# Mutating a nanobody against a DUF3786 domain-containing protein

The surface that the nanobody covers is mostly helical, with loops at its margins, and it mixes aromatic and aliphatic side chains with scattered charges. It belongs to a DUF3786 domain-containing protein from the TACK group of archaea. All structures and binding effects described here come from prediction, and none has been measured.

Target sequence: MEARSTLRPSDLIDIRGFEGGQAHHRFLVESLKQRLPVIKHLSRDDAARVAEALGGELVDFKIDEATEWALKVSPFKGFYIYFVLQRYSPEFEDRLLAFYNKEAPELGVPAEDASDFTVLYANAIIYAARRTLNRELPRLSRYL

Starting nanobody (VHH): EVQLVESGGGLVQAGGSLRLSCVASGITYDLVDMAWYRQPPGNERDWVATISPVSTFYADSVKGRFTVSRDNAKNTLYLQMNSLEPEDTATYYCWDFENLIWGQGTLVTVSS

Residues are numbered sequentially along each chain, without an antibody numbering scheme. In the starting model, the binder's CDR3 lies against the target's Leu120, Tyr121, Tyr127, Ala128 and Arg131. CDR1 reaches Leu120, Tyr127, Arg142 and Tyr143, while CDR2 meets Asp116, Phe117 and Leu120. Trp47 of the binder's framework rests on the target's Phe76 and Phe117.

Each mutant is made from, and compared with, the best design so far, called the working design. Mutated positions always belong to the binder.

## Aspartate in place of Tyr29

Tyr29, in CDR1, has no lasting contact with the target. With aspartate here, the mutant is predicted to bind more strongly, and it becomes the working design. Asp29 makes no lasting contact either, so direct interactions do not explain the gain. A negative charge may suit the neighbourhood of the target's Arg142.

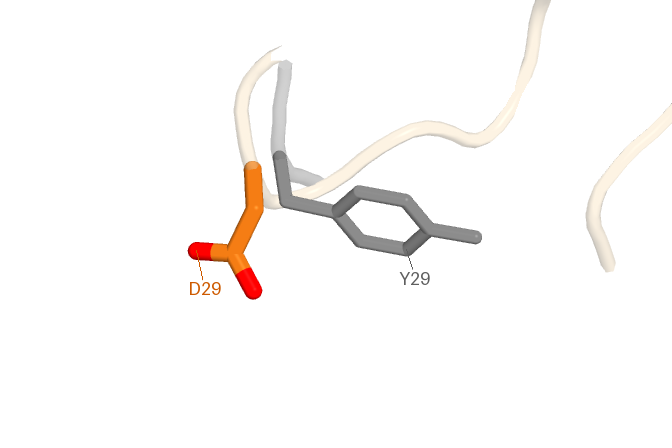
Aspartate in place of Tyr29, with the old side chain gray and the new one orange; target residues, blue in these close-ups, are too distant to be drawn here. Only one of the repeated predictions is pictured each time, with dashes for its possible hydrogen bonds; a bond that most other predictions lack is treated as absent in the text.

## Aspartate in place of Val32

Val32, also in CDR1, rests against the target's Tyr143. Predicted affinity is far lower with aspartate, and valine stays. The mutant cannot be placed reliably on the target. A carboxylate is costly to strip of water and is probably a poor substitute for a nonpolar group beside an aromatic ring.

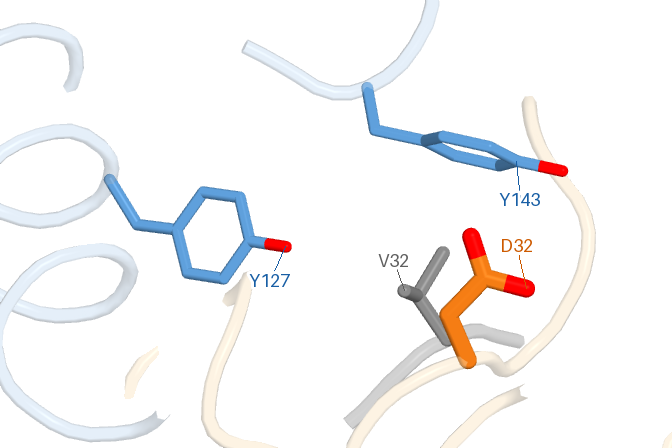
Aspartate in place of Val32, with the target's Tyr127 and Tyr143.

## Lysine in place of Ser55

Ser55, in CDR2, only grazes the target's Asp116. The lysine mutant's computed affinity appears about the same, and serine is retained. Lys55 lies along Asp116 and forms salt bridges with it and Asp113. However, hydrogen bonds from the binder's Asp33 to the target's Asn123, and from the binder's Tyr37 to the backbone of the target's Pro75, disappear. These losses may offset the salt bridges, which often contribute little when exposed to water.

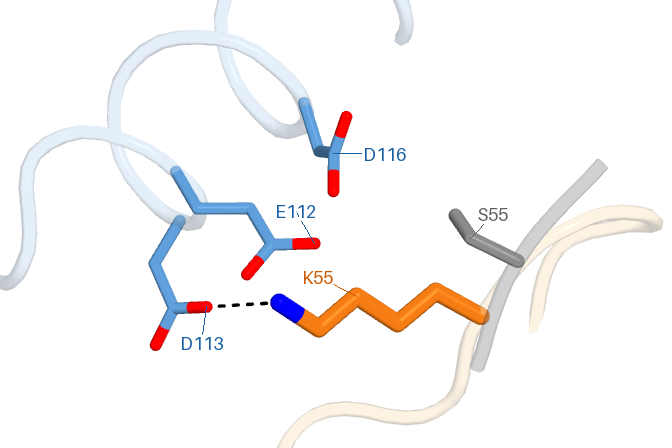
Lysine in place of Ser55, with the target's Glu112, Asp113 and Asp116.

## Leucine in place of Asn99

Asn99, in CDR3, hydrogen-bonds to the target's Arg131 through both side chain and backbone. Leucine is expected to weaken the complex and is not kept. Leu99 merely brushes Arg131, and the hydrogen bonds are gone. The amide probably gives the arginine a polar partner that a hydrocarbon cannot replace.

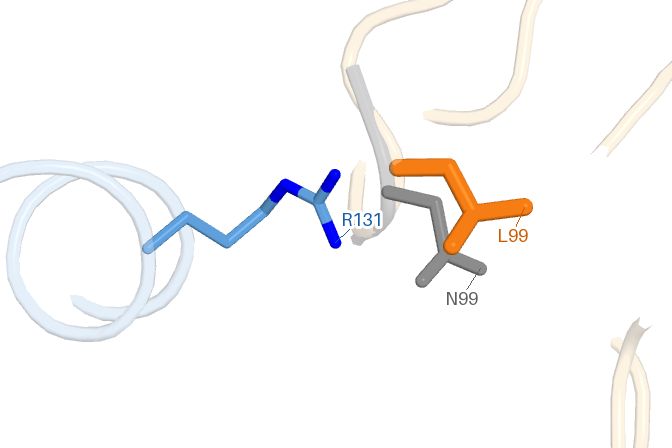
Leucine in place of Asn99, with the target's Arg131.

## Arginine in place of Thr50 and leucine in place of Phe97

Thr50, in CDR2, lightly touches the target's Phe117 and Leu120, while Phe97, in CDR3, lies against Leu120, Tyr121 and Tyr127. Under this pair of mutations, the modelled interaction is strongly disfavoured, and neither is adopted. No dependable binding mode emerges. A bulky charge beside nonpolar residues and the loss of an aromatic ring are both plausible causes, which this mutant cannot separate.

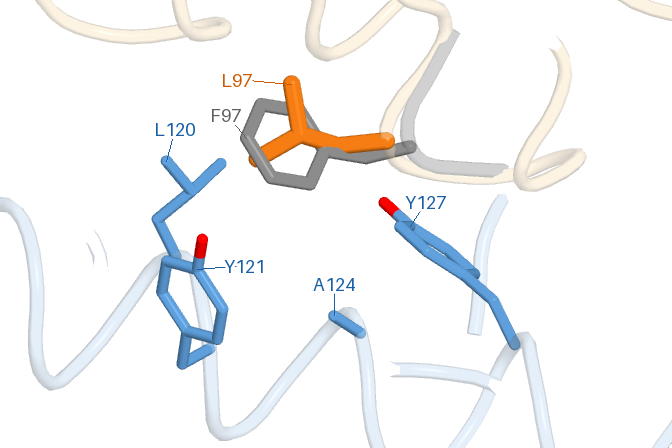
Leucine in place of Phe97, with the double mutant laid onto the earlier design's pose beside the target's Leu120, Tyr121, Ala124 and Tyr127.

## Tyrosine in place of Phe57

Phe57, in CDR2, sits against the target's Asp116 and Phe117. Introducing tyrosine greatly lowers the predicted affinity, so the working design stands. Tyr57 keeps the same partners, although the binder's Asp33 loses its hydrogen bond to Asn123. The contacts hardly explain so large a drop; the site may lack room or a partner for the added hydroxyl.

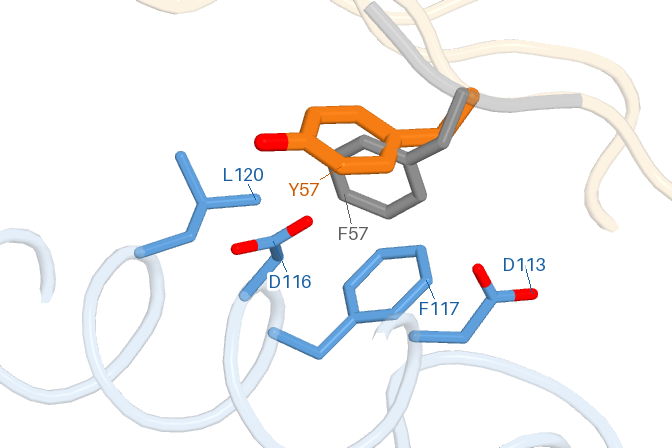
Tyrosine in place of Phe57, with the target's Asp113, Asp116, Phe117 and Leu120.

## Leucine in place of Phe97

Here the ring that meets the target's Leu120, Tyr121 and Tyr127 is replaced on its own. The mutant is predicted to bind much less strongly and is set aside. Its position on the target is uncertain, which suggests that hydrophobicity alone is insufficient and that the ring's reach or flatness matters. This mutation could account for the earlier double mutant's result, leaving the effect of Arg50 unknown.

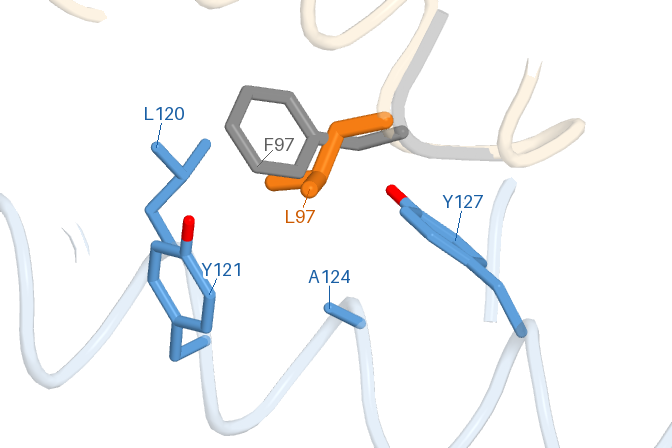
Leucine in place of Phe97, with the target's Leu120, Tyr121, Ala124 and Tyr127.

## Tryptophan in place of Asp33 and valine in place of Leu100

Asp33, in CDR1, contacts the target's Leu120 and Tyr127 and hydrogen-bonds to Asn123 and Tyr127. Leu100, in CDR3, rests on Ala128 and Arg131. Computed affinity is far lower for the double mutant, and both original residues stay. No reliable complex is obtained. Tryptophan may crowd a polar site and valine may fall short of the target, but neither can be singled out.

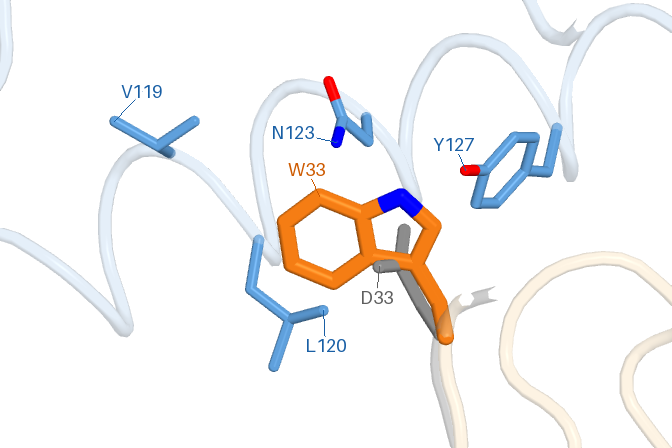
Tryptophan in place of Asp33, with the double mutant laid onto the earlier design's pose beside the target's Val119, Leu120, Asn123 and Tyr127.

## Histidine in place of Thr50

Thr50 has only glancing contact with the target's Phe117 and Leu120. The histidine mutant's predicted affinity appears lower, and threonine remains. His50 settles against Leu120, but the binder loses hydrogen bonds from Asp33 to Asn123, Tyr37 to Pro75 and Asn99 to Arg131. Such scattered losses suggest that the larger side chain shifts the binder.

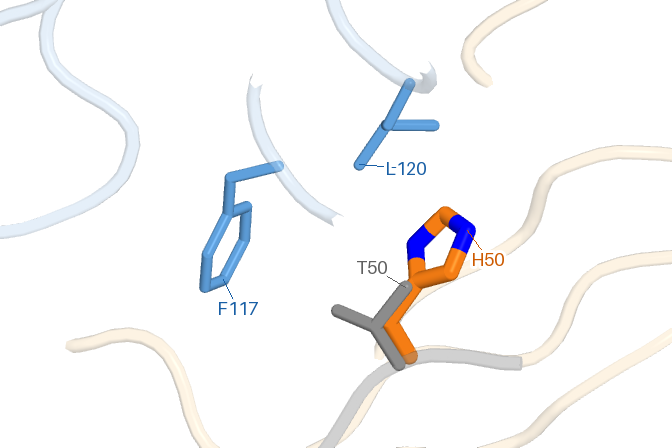
Histidine in place of Thr50, with the target's Phe117 and Leu120.

## Phenylalanine in place of Asp30

Asp30, in CDR1, just reaches the target's Tyr143 in the working design. Phenylalanine is expected to weaken the complex and is not carried forward. Phe30 lies against Arg142 and Tyr143, and the binder's Thr50 closes on Leu120, so the added contacts do not explain the result. Losing a negative charge near Arg142, which forms a salt bridge with Asp30 in the starting model, may outweigh them.

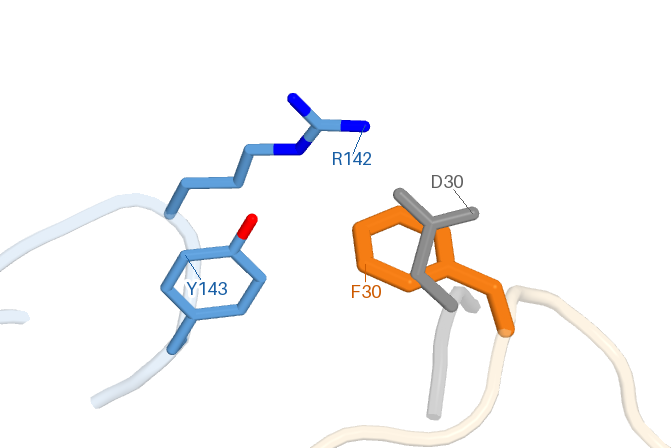
Phenylalanine in place of Asp30, with the target's Arg142 and Tyr143.

## Valine in place of Asn99

This mutation replaces the residue that hydrogen-bonds to the target's Arg131 with a small, branched one. The modelled interaction is disfavoured, and asparagine stays. Val99 leans on Arg131 without hydrogen bonding, and the binder's Leu100 loses its contact with that arginine. As with leucine, nonpolar contact seems unable to replace the polar interaction.

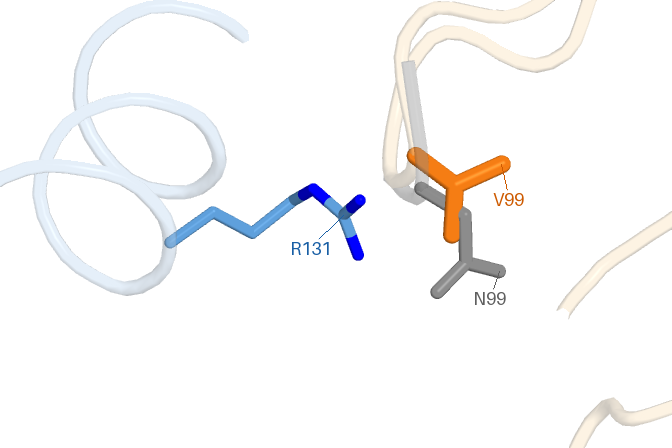
Valine in place of Asn99, with the target's Arg131.

## Glutamine in place of Phe97

Phe97 spans the target's Leu120, Tyr121 and Tyr127. Introducing glutamine lowers the predicted affinity, and the ring is retained. Gln97 touches Leu120, Tyr121 and Ala124 but misses Tyr127. Elsewhere in the binder, Leu100 trades Ala128 and Arg131 for Ala53, Thr50 gains contact with Leu120, and Asp33 loses its bond to Asn123. Glutamine fares less poorly than leucine, perhaps because a longer, flexible chain fills part of the ring's space.

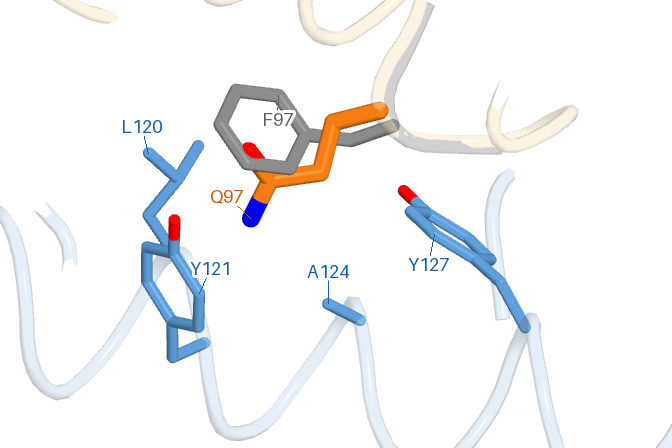
Glutamine in place of Phe97, with the target's Leu120, Tyr121, Ala124 and Tyr127.

## Arginine in place of Leu100

Leu100 covers the target's Ala128 and part of Arg131. With arginine, the mutant is predicted to bind far less strongly, so leucine stays. The model finds no trustworthy arrangement of the two proteins. A long cation probably suits neither the nonpolar surface of Ala128 nor the like charge of Arg131.

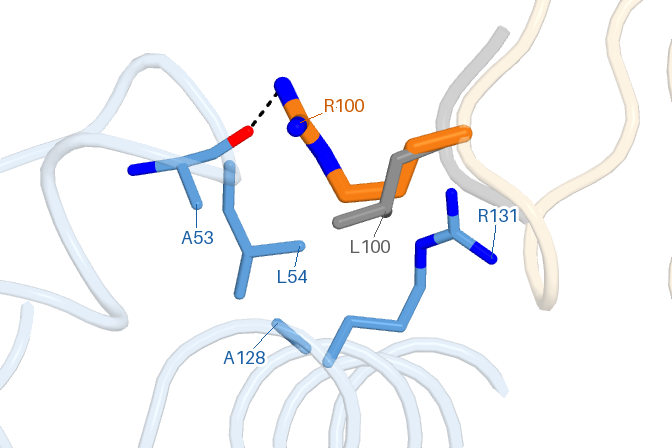
Arginine in place of Leu100, with the target's Ala53, Leu54, Ala128 and Arg131.

## Serine in place of Phe97

A small polar side chain here replaces the ring lying against the target's Leu120, Tyr121 and Tyr127. Computed affinity is far lower, and the working design is unchanged. The mutant has no well-defined place on the target. Serine presumably leaves most of the ring's space empty.

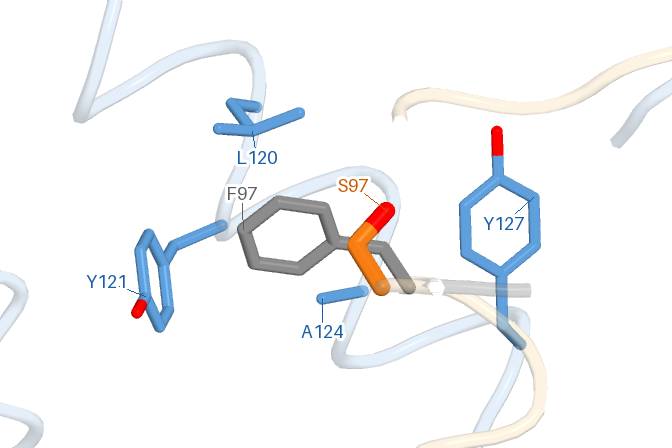
Serine in place of Phe97, with the mutant laid onto the earlier design's pose beside the target's Leu120, Tyr121, Ala124 and Tyr127.

## Isoleucine in place of Ser55 and leucine in place of Phe57

Ser55 skims the target's Asp116, and Phe57 contacts Asp116 and Phe117. The double mutant's predicted affinity appears far higher, and it becomes the working design. Ile55 rests on Asp116, while Leu57 keeps the ring's partners and adds Asp113. The binder's Thr50 also meets Leu120, although the hydrogen bonds from Asp33 to Asn123 and from Tyr37 to Pro75 are lost. The aliphatic pair may fit this helix more closely, but neither mutation is tested alone, so the credit is shared.

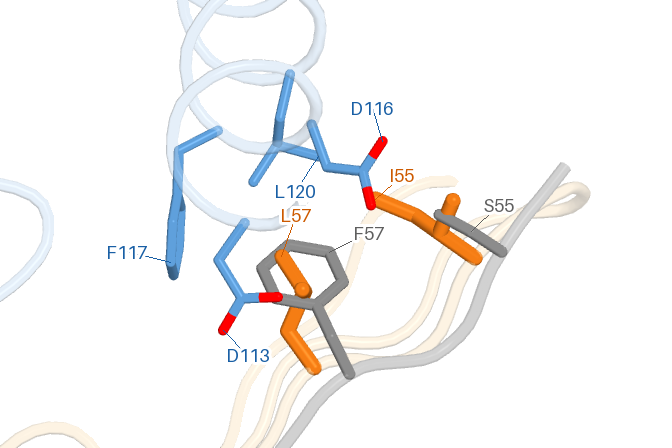
Isoleucine in place of Ser55 and leucine in place of Phe57, with the target's Asp113, Asp116, Phe117 and Leu120.

## Glycine in place of Pro53

Pro53, in CDR2, makes no persistent contact with the target. Glycine is expected to strengthen the complex and joins the working design. Gly53 also stays clear of the target, but the binder's Asp33 regains its hydrogen bond to Asn123, and Thr50 eases away from Leu120. The effect is probably indirect, with a freer backbone letting the loop settle differently.

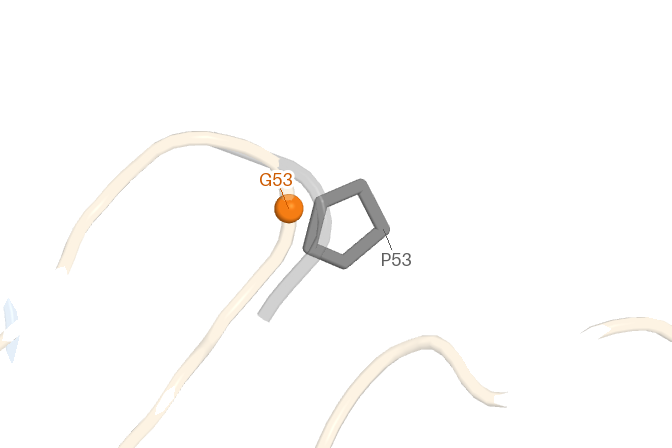
Glycine in place of Pro53, with no target residue near enough to be drawn.

## Lysine in place of Leu100

Leu100 still rests on the target's Ala128 and Arg131. With lysine, the modelled interaction is strongly disfavoured, and leucine is kept. Lys100 hydrogen-bonds to the backbone of Ala53 and stays against Arg131, but leaves Ala128. As with arginine, the likely cost is a positive charge beside Arg131 together with lost nonpolar contact.

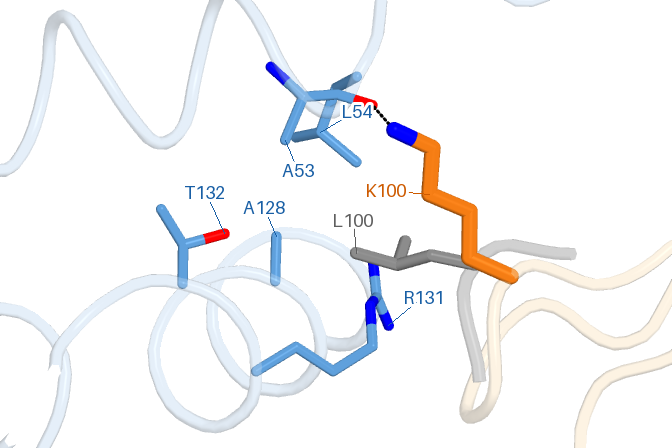
Lysine in place of Leu100, with the target's Ala53, Leu54, Ala128, Arg131 and Thr132.

## Methionine in place of Phe97

Phe97 continues to bridge the target's Leu120, Tyr121 and Tyr127. Introducing methionine lowers the predicted affinity, and phenylalanine remains. Met97 reaches Leu120 and Tyr121 but not Tyr127. The binder's Tyr37 regains its bond to Pro75, while Asp33 loses its bond to Asn123. Like glutamine, this flexible side chain seems to replace the ring only in part.

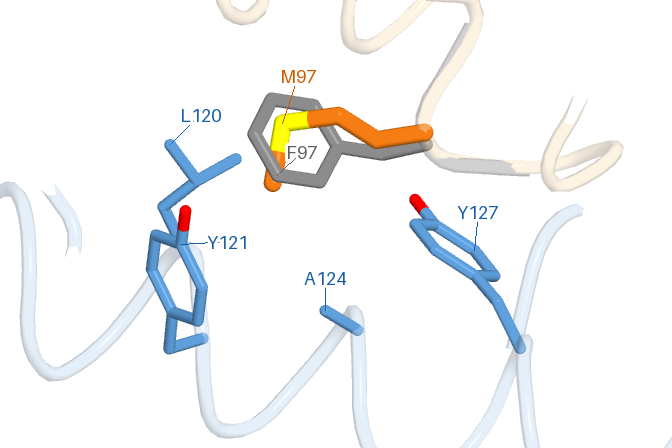
Methionine in place of Phe97, with the target's Leu120, Tyr121, Ala124 and Tyr127.

## The resulting design

The best design overall carries aspartate in place of Tyr29, glycine in place of Pro53, isoleucine in place of Ser55 and leucine in place of Phe57. It is predicted to bind far more strongly than the starting nanobody, and its interface is modelled with confidence. In this model, Asp29 forms a salt bridge with the target's Arg142 and touches Tyr143, to which the binder's Asp30 hydrogen-bonds.

Final sequence: EVQLVESGGGLVQAGGSLRLSCVASGITDDLVDMAWYRQPPGNERDWVATISGVITLYADSVKGRFTVSRDNAKNTLYLQMNSLEPEDTATYYCWDFENLIWGQGTLVTVSS

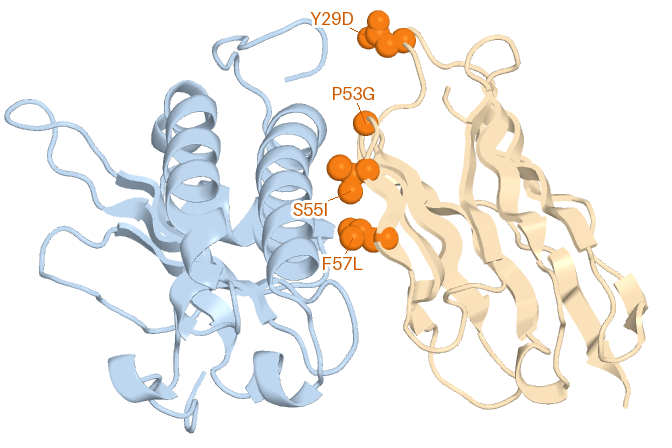
The whole final complex, with the target pale blue, the binder pale orange and the side chains that differ from the start as orange spheres.

## What this target asks of a binder

In CDR3, the predictions favour phenylalanine at position 97, spanning the target's Leu120, Tyr121 and Tyr127. They also favour the hydrogen-bonding Asn99 beside Arg131 and the nonpolar Leu100 over Ala128. In CDR1, they favour aspartates at 29 and 30 near Arg142, with valine at 32 against Tyr143. In CDR2, they favour the aliphatic pair Ile55 and Leu57 along the helix bearing Asp113, Asp116 and Phe117, with glycine at 53 and the compact threonine at 50. The binder's Asp33, Trp47 and Glu98 also carry the modelled interface, although none is mutated on its own.

The predictions argue against losing the ring at 97, a positive charge at 100, an aliphatic residue at 99, aspartate at 32, tyrosine at 57 and histidine at 50. Added contacts alone are an unreliable guide on this surface: the salt bridges of Lys55 and the ring contacts of Phe30 bring no predicted gain.